Mutating a minibinder against a Hyphomicrobiales cupin

The target is a cupin from Hyphomicrobiales: METYILSDDGSVPNHPRYPLVIYHDAFVGKNEAPGPAEVVRTFGSNDWHGAWVNGIFAYHHYHATSHEVLANVGPAVSVQFGGASGPVLTFKTGMAVAIPAGCGHCRLSQPAGLQIVGAYPKGQENWDLKRADNPADYACAKAEIAQVARPKCDPIAGPEGPLLEHWV

The starting binder is: QLSSAELARVARHIHNGAHFEISGDDRAAYKRLQEKFQDDVDEFTQEDRRELLRLARKYMTGR

Predicted complex (target, then binder):
């Protein structure tokens, strides 16, 4: 498990307390990559809902009203987090990432057959879409981020999982 | 063109569209809209939004 503390860069607010959390081996099976249905069930069992299976947007965006978990069930994809000066990570098959409200993300590569499962803590499924290139979005985001409830469960490991040790 | 609230609703419909059995010309329309929204959101128009909502009503009951 790896964490990134990402600061407000003036275009992407990021989260004032919660780091980006990377699960390198969240869905590493013995013989096969995980299927999307298995991932959706895992997230749902940990009270992360509103799941979808799709790609990642190729523009830097964030959600000011919801925390988000993503899992990669397709080919590896390059993603930048935390704004234009933030880390660029290879989001490999079976990895997951917990993205706190306000944390920017942007797909950089375009692999064929990209397949990402996304989900949100219970009550946060009606998420917003804010963009780094929109100053009006940035102007209102911090107040919204401050109101987003801390999840009760780690999306992978449940009520005693490591997310809850980092999102304090 | 589109408000932040409209963009968010479109984004949620786009994400959910992969779960539907969309057939024929409607599948091509969904894929065009998905790619446009994911890769080139500033070019996504009110007409694109209306077409996506048409697909949602036809295939995504209860949403």
């Amino acid at each position: 498990m790896e964490t990134y503390i990402l600061s407000d860069d003036g275009s992407v607010p990021n989260h004032p307390r919660y780091p980006l959390v990377i699960y390198h081996d969240a869905f590493v099976g013995k013989n096969e990559a995980p299927g999307p249905a298995e991932v959706v069930r895992t997230f749902g069992s940990n009270d992360w809902h509103g799941a979808w299976v799709n790609g990642i947007f190729a523009y830097h965006h964030y959600h000011a009203t919801s925390h988000e978990v993503l899992a990669n069930v397709g080919p590896a994809v390059s993603v930048q987090f935390g704004g234009a000066s933030g880390p660029v990570l290879t989001f490999k098959t079976g990895m997951a990432v917990a993205i706190p409200a306000g944390c920017g993300h942007c797909r950089l590569s375009q692999p064929a057959g990209l397949q990402i499962v996304g989900a949100y803590p219970k009550g946060q499924e009606n998420w917003d879409l804010k963009r780094a290139d929109n100053p009006a979005d940035y102007a209102c985001a911090k107040a919204e981020i401050a109101q987003v409830a801390r999840p009760k469960c780690d999306p992978i490991a449940g009520p005693e999982g490591p997310l809850l040790e980092h999102w304090v | 063109q589109l408000s932040s609230a409209e963009l968010a609703r479109v984004a949620r419909h786009i994400h959910n569209g992969a779960h539907f059995e969309i057939s024929g010309d409607d599948r091509a329309a969904y894929k065009r809209l998905q790619e446009k929204f994911q890769d080139d959101v500033d070019e996504f128009t009110q007409e694109d939004r209306r077409e996506l909502l048409r697909l949602a009503r036809k295939y995504m009951t209860g949403r």

Every structure and binding effect described here is a computational prediction, not a measurement.

The first variant changes the binder's L to I at position 7, R to Q at 12, Q to H at 38 and D to S at 42. On the target, the old residues respectively graze L129 and bond to N126/W127, N54/A58 and R131. After these mutations, the binder is predicted to hold on far more loosely than the starting design, our reference. No reliable pose emerges, perhaps because several polar anchors change together.

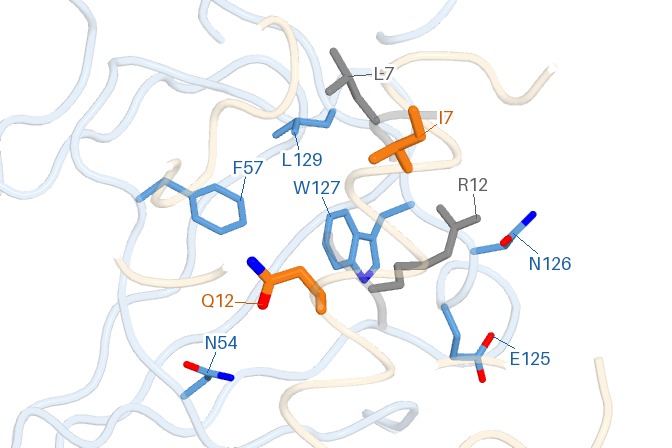
R12Q and L7I overlaid on the earlier pose near target N126, W127 and L129, with old side chains gray, new ones orange and target residues blue. Here and below, any dashes link polar atoms that lie close in one sampled model; the description keeps to bonds found in a majority of the models.

Next come L to I at position 7, A to Y at 8, H to M at 19 and F to R at 37. The originals touch target L129, D128, W52/V53 and F57/L129, respectively. If these go in, the predicted verdict is severe impairment, with no dependable pose. Arginine probably suits the greasy F57/L129 patch poorly.

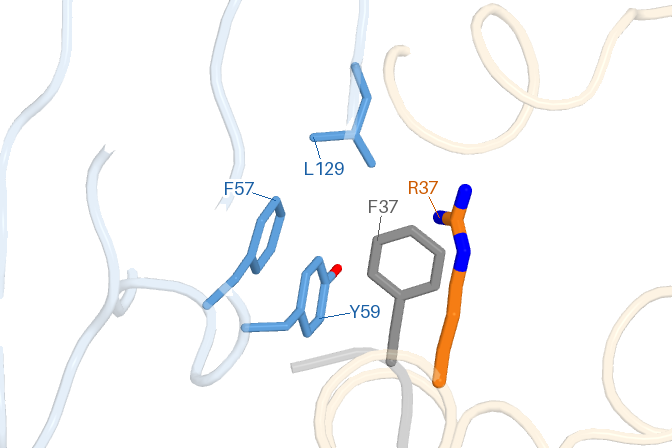
F37R overlaid on the earlier pose, with target F57, Y59 and L129.

Another variant combines L to I at position 7, R to Q at 12, F to I at 37 and D to Y at 39. Besides the contacts above, this involves binder D39's salt bridge to target R107. Here, predicted binding gets much worse. The placement is uncertain, but losing both aromatic packing and a charge pair could be responsible.

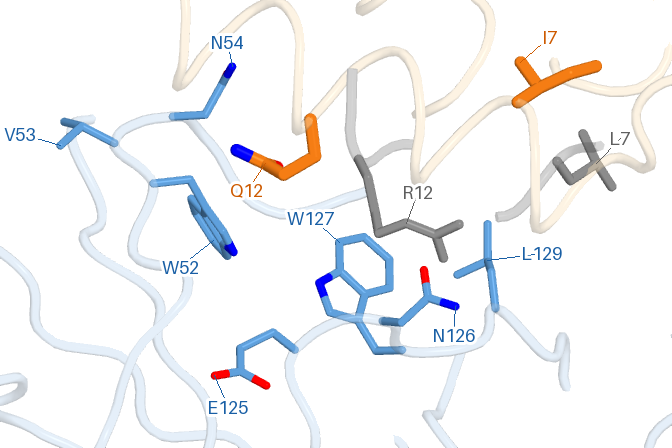
R12Q and L7I overlaid on the earlier pose, with target N126, W127 and L129.

Now take S to Y at position 4, H to Q at 15, A to S at 18 and F to W at 37. Binder S4 bonds to target D137, H15 rests against W52, N54, F57 and W127, A18 brushes V53/N54, and F37 covers F57/L129. The modelled grip ends up far looser, without a trustworthy pose. Disturbed ring packing is a plausible cause.

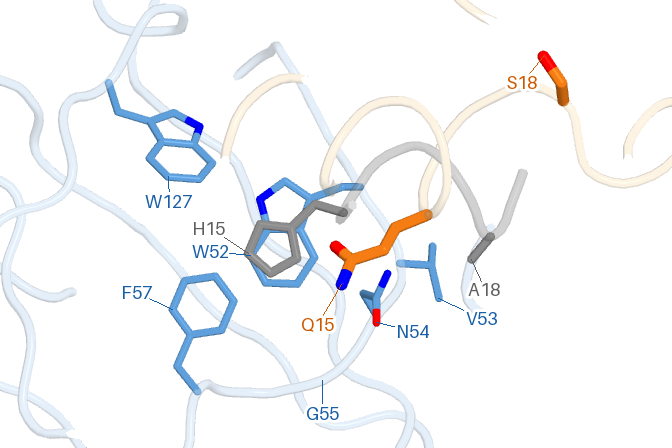
H15Q and A18S overlaid on the earlier pose, with target W52, N54, F57 and W127.

The next set is S to E at position 4, A to I at 11, E to D at 21 and Q to D at 34. Binder S4 bonds to target D137, A11 sits on F57/W127, E21 has no steady partner, and Q34 bonds to N54. With these introduced, the computed verdict is improvement, and this becomes the reference. Binder E4 forms a salt bridge with target R131, D34 keeps the N54 bond, and I11 and D21 make no lasting contact. The pose shifts, putting binder A5 on target D128/L129, A8 on F57 and R12 on W52/N54/F57. Either the charge pair or the reseating might explain the gain.

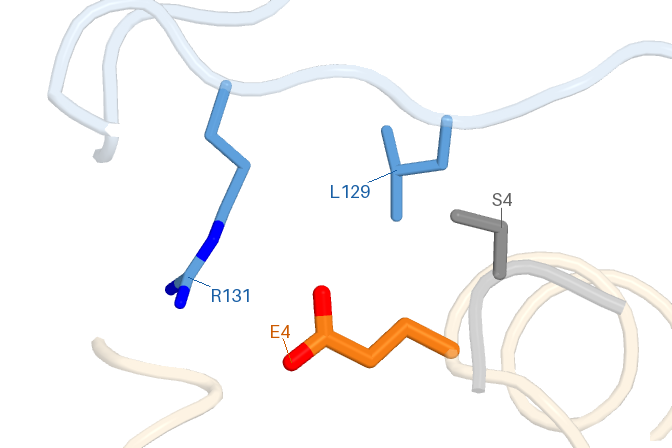
S4E with target L129 and R131, the old binder overlaid on the new pose.

On that background come R to L at position 12, Y to F at 30, F to R at 37 and D to F at 39. The originals respectively contact target W52/N54/G55/F57, skim N54, cover F57/L129 and pair with R107. As for predicted binding, it gets far worse, and no pose is convincing. Leucine cannot reproduce arginine's side-chain hydrogen bonds, which may contribute.

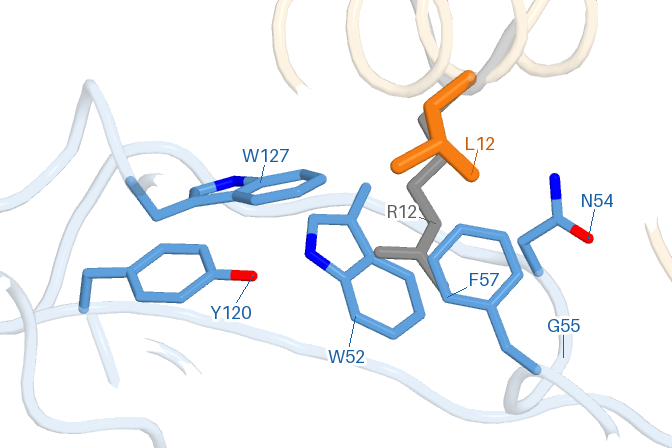
R12L with target W52, N54, G55 and F57.

Consider R to V at position 9, Q to R at 38, D to H at 39 and D to Q at 40. These positions meet target N126/W127, N54/F57/A58, R107 and, faintly, Y59. After the swap, the binder is expected to hold far more weakly than the reference. It cannot be placed reliably, possibly because adding a base and removing acids near target R107 spoils the charge match.

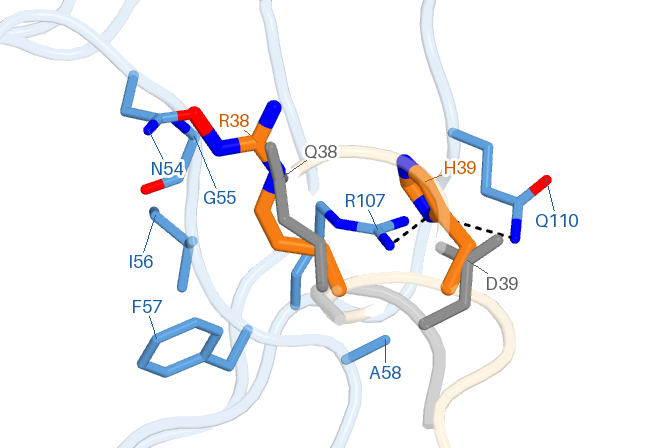
Q38R and D39H with target N54, F57, A58 and R107.

Then there is H to N at position 15, F to W at 37, Q to S at 38 and D to L at 39, whose target partners include V53, F57/L129, N54/F57 and R107. If these are made, the forecast is heavy impairment. Binder N15 only grazes target V53, W37 keeps F57 and bonds to Y59 but leaves L129, S38 retains just the backbone bond to A58, and L39 loses the salt bridge. The losses probably add up.

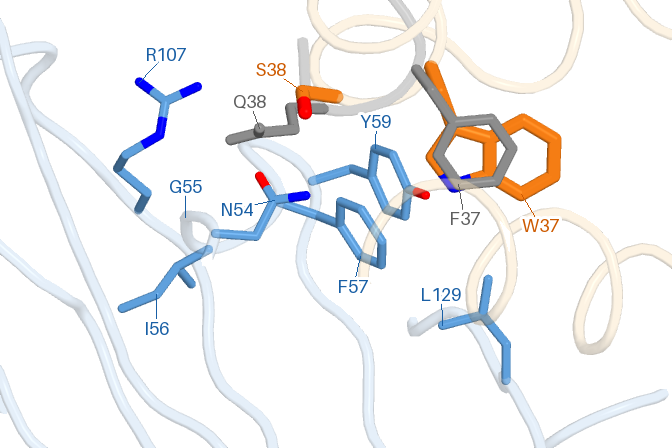
Q38S and F37W with target N54, F57, Y59 and L129.

Next are E to S at position 4, E to Q at 6, R to Q at 9 and D to Q at 34. Binder E4 pairs with target R131, E6 is free, R9 engages N126/W127, and D34 bonds to N54. For this set, modelled binding gets much worse. Binder Q34 still bonds to target N54, but S4 merely brushes L129 and Q9 keeps only W127 packing. That suggests the charged side chains at 4 and 9 matter.

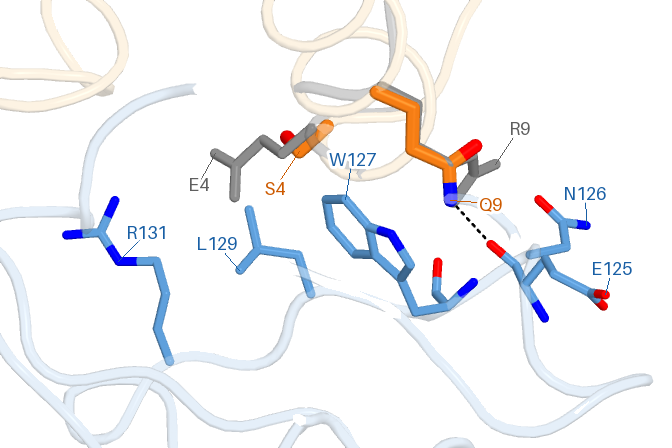
R9Q and E4S with target N126, W127, L129 and R131.

Another variant carries H to N at position 13, H to R at 15, D to N at 39 and D to H at 40. Binder H13 has no steady partner, while the others touch target V53, R107 and, lightly, Y59. Afterwards, the binder is predicted to hold about as tightly as the reference, which stays. Binder R15 preserves the packing and backbone bond at target V53, and N39 hydrogen-bonds to R107, so both look like workable substitutes.

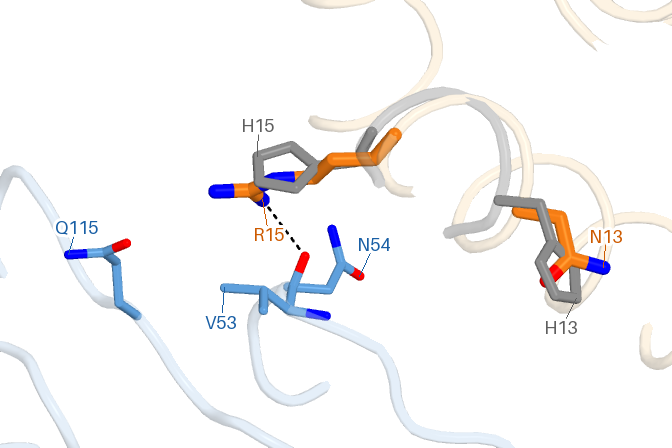
H15R and H13N with target V53, N54 and Q115.

Now try E to R at position 4, Q to F at 38, D to T at 40 and D to G at 42. Binder E4 and D42 both pair with target R131, Q38 meets N54/F57/A58, and D40 skims Y59. With these in, the computed verdict is major impairment, with no credible pose. Target R131 loses its acidic partners and may be repelled by the new arginine.

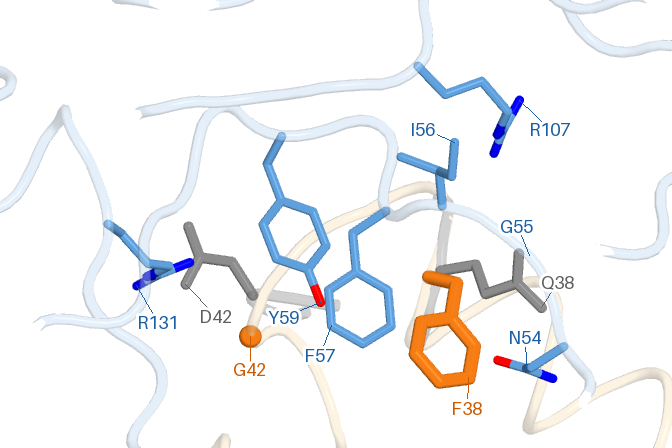
Q38F and D42G overlaid on the earlier pose, with target N54, F57 and R131.

The following mutations are R to I at position 9, R to S at 12, N to Y at 16 and D to Q at 39. The old residues bond to target W127, N54/G55, A51/V53 and R107. In this case, predicted binding drops sharply and the pose is unresolved. The first helix likely loses much of its hydrogen bonding to the target backbone.

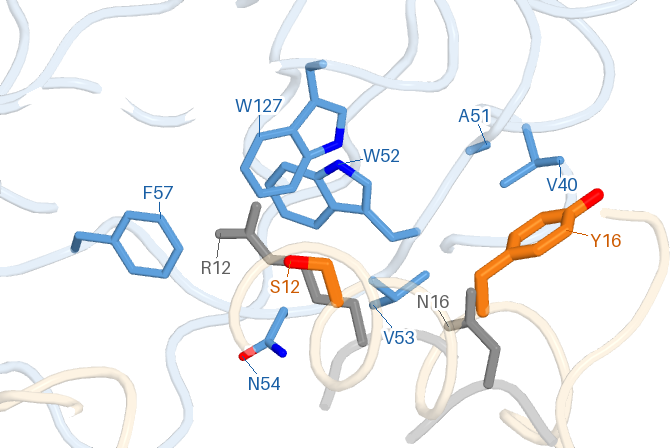
R12S and N16Y with target A51, W52, V53, N54 and F57.

Take E to P at position 4, A to P at 5, D to L at 39 and D to E at 40, which start against target R131, D128/L129, R107 and, marginally, Y59. After these changes, the modelled hold is far looser. Binder P5 packs against target W127, D128 and L129, and E40 reaches R131, but the salt bridges from 4 and 39 vanish. The new contacts apparently cannot compensate.

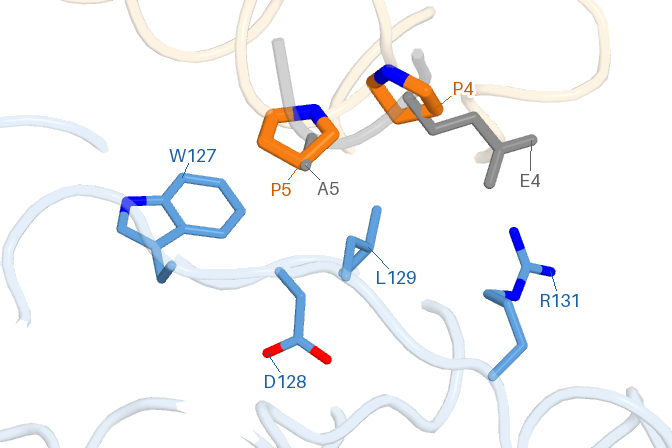
A5P and E4P with target W127, D128, L129 and R131.

Next up are A to I at position 8, R to T at 12, Q to T at 38 and D to W at 42. The first three all lie against target F57, and the last pairs with R131. If they are introduced, expect severe impairment. No pose is reliable, though beta-branched residues generally suit helices poorly and might disrupt the fit around target F57.

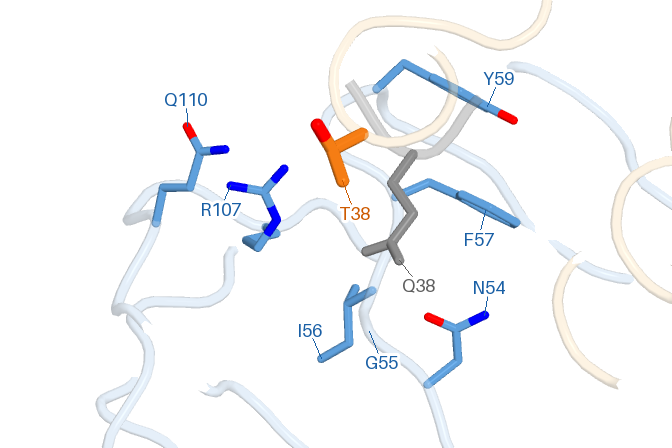
Q38T with target N54, F57 and Y59.

Then come E to L at position 4, D to M at 34, D to S at 39 and V to K at 41. The acids engage target R131, N54 and R107, and the valine leans on Y59/R131. When it comes to these, computed binding gets far worse, with no clear placement. Removing acids and adding lysine probably clashes with the target's arginines.

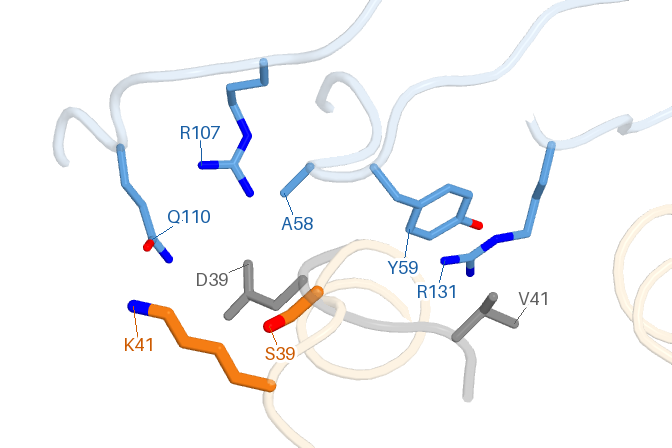
D39S and V41K with target Y59, R107 and R131.

Another set is H to E at position 13, H to Y at 19, T to S at 45 and T to Q at 61, none steadily touching the target. After these mutations, the binder is predicted to hold more tightly, and it becomes the reference. The new residues make no steady contact either. Binder R9 gains a hydrogen bond to target N126, while N16 lets go of W52/V53 and Q38 loses its N54 bond. These contacts do not explain the gain.

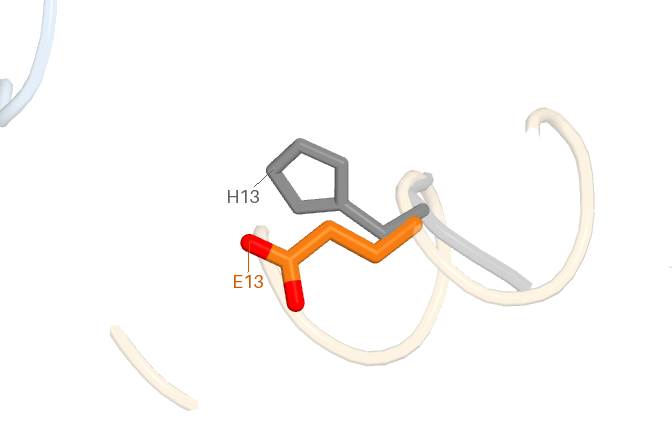
H13E, with no target residue close enough to draw.

From there come E to S at position 4, Y to F at 30, D to E at 34 and D to N at 39. Binder Y30 is free, while the acids engage target R131, N54 and R107/Q110. If these go in, the predicted verdict is impairment. Binder E34 keeps target N54, but S4 only grazes L129 and N39 is left with a hydrogen bond to R107. Since asparagine at 39 is tolerated in an earlier variant, losing E4, or both charges together, is the likelier cause.

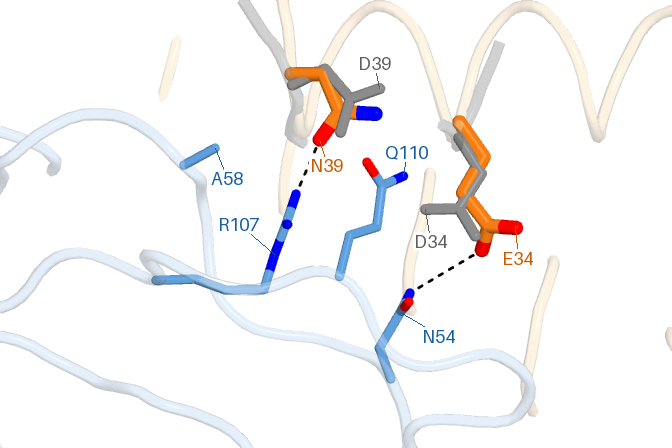
D39N and D34E with target N54, A58, R107 and Q110.

The best design is therefore the reference carrying E4, I11, E13, Y19, D21, D34, S45 and Q61, predicted to bind far better than the start: QLSEAELARVIREIHNGAYFDISGDDRAAYKRLDEKFQDDVDEFSQEDRRELLRLARKYMQGR

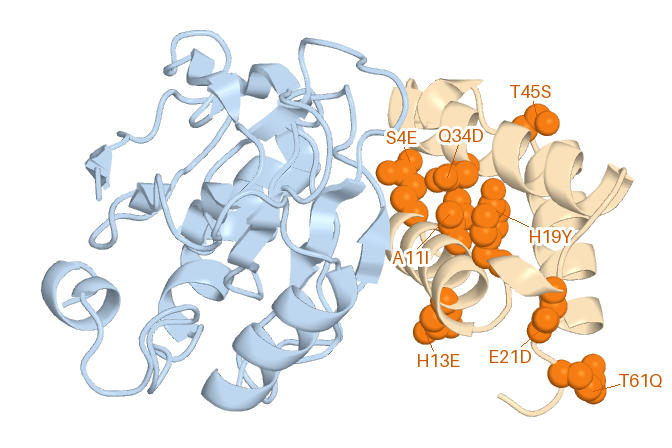
The final complex, target pale blue and binder pale orange, with side chains that differ from the start as orange spheres.

Because mutations always come in groups, individual preferences are inferences. The predictions favor acids facing the target's arginines: binder E4 and D42 at R131, and D39 at R107, where asparagine can be tolerated. They also favor small residues at binder positions 5 and 8 against target W127 to L129, and arginines at 9 and 12, which both pack and hydrogen-bond around target N126/W127 and W52/N54/F57. Histidine or arginine at 15 suits target V53, and asparagine at 16 reaches the backbone of target A51.

Along the second helix and the loop after it, the predictions favor a hydrogen-bonding residue at 34 for target N54, phenylalanine at 37 on F57/L129, glutamine at 38 against F57/A58 and valine at 41 on Y59/R131. They disfavor adding positive charge near the target's arginines, replacing salt bridges with hydrophobic side chains, and changing binder R9, R12, F37 or Q38.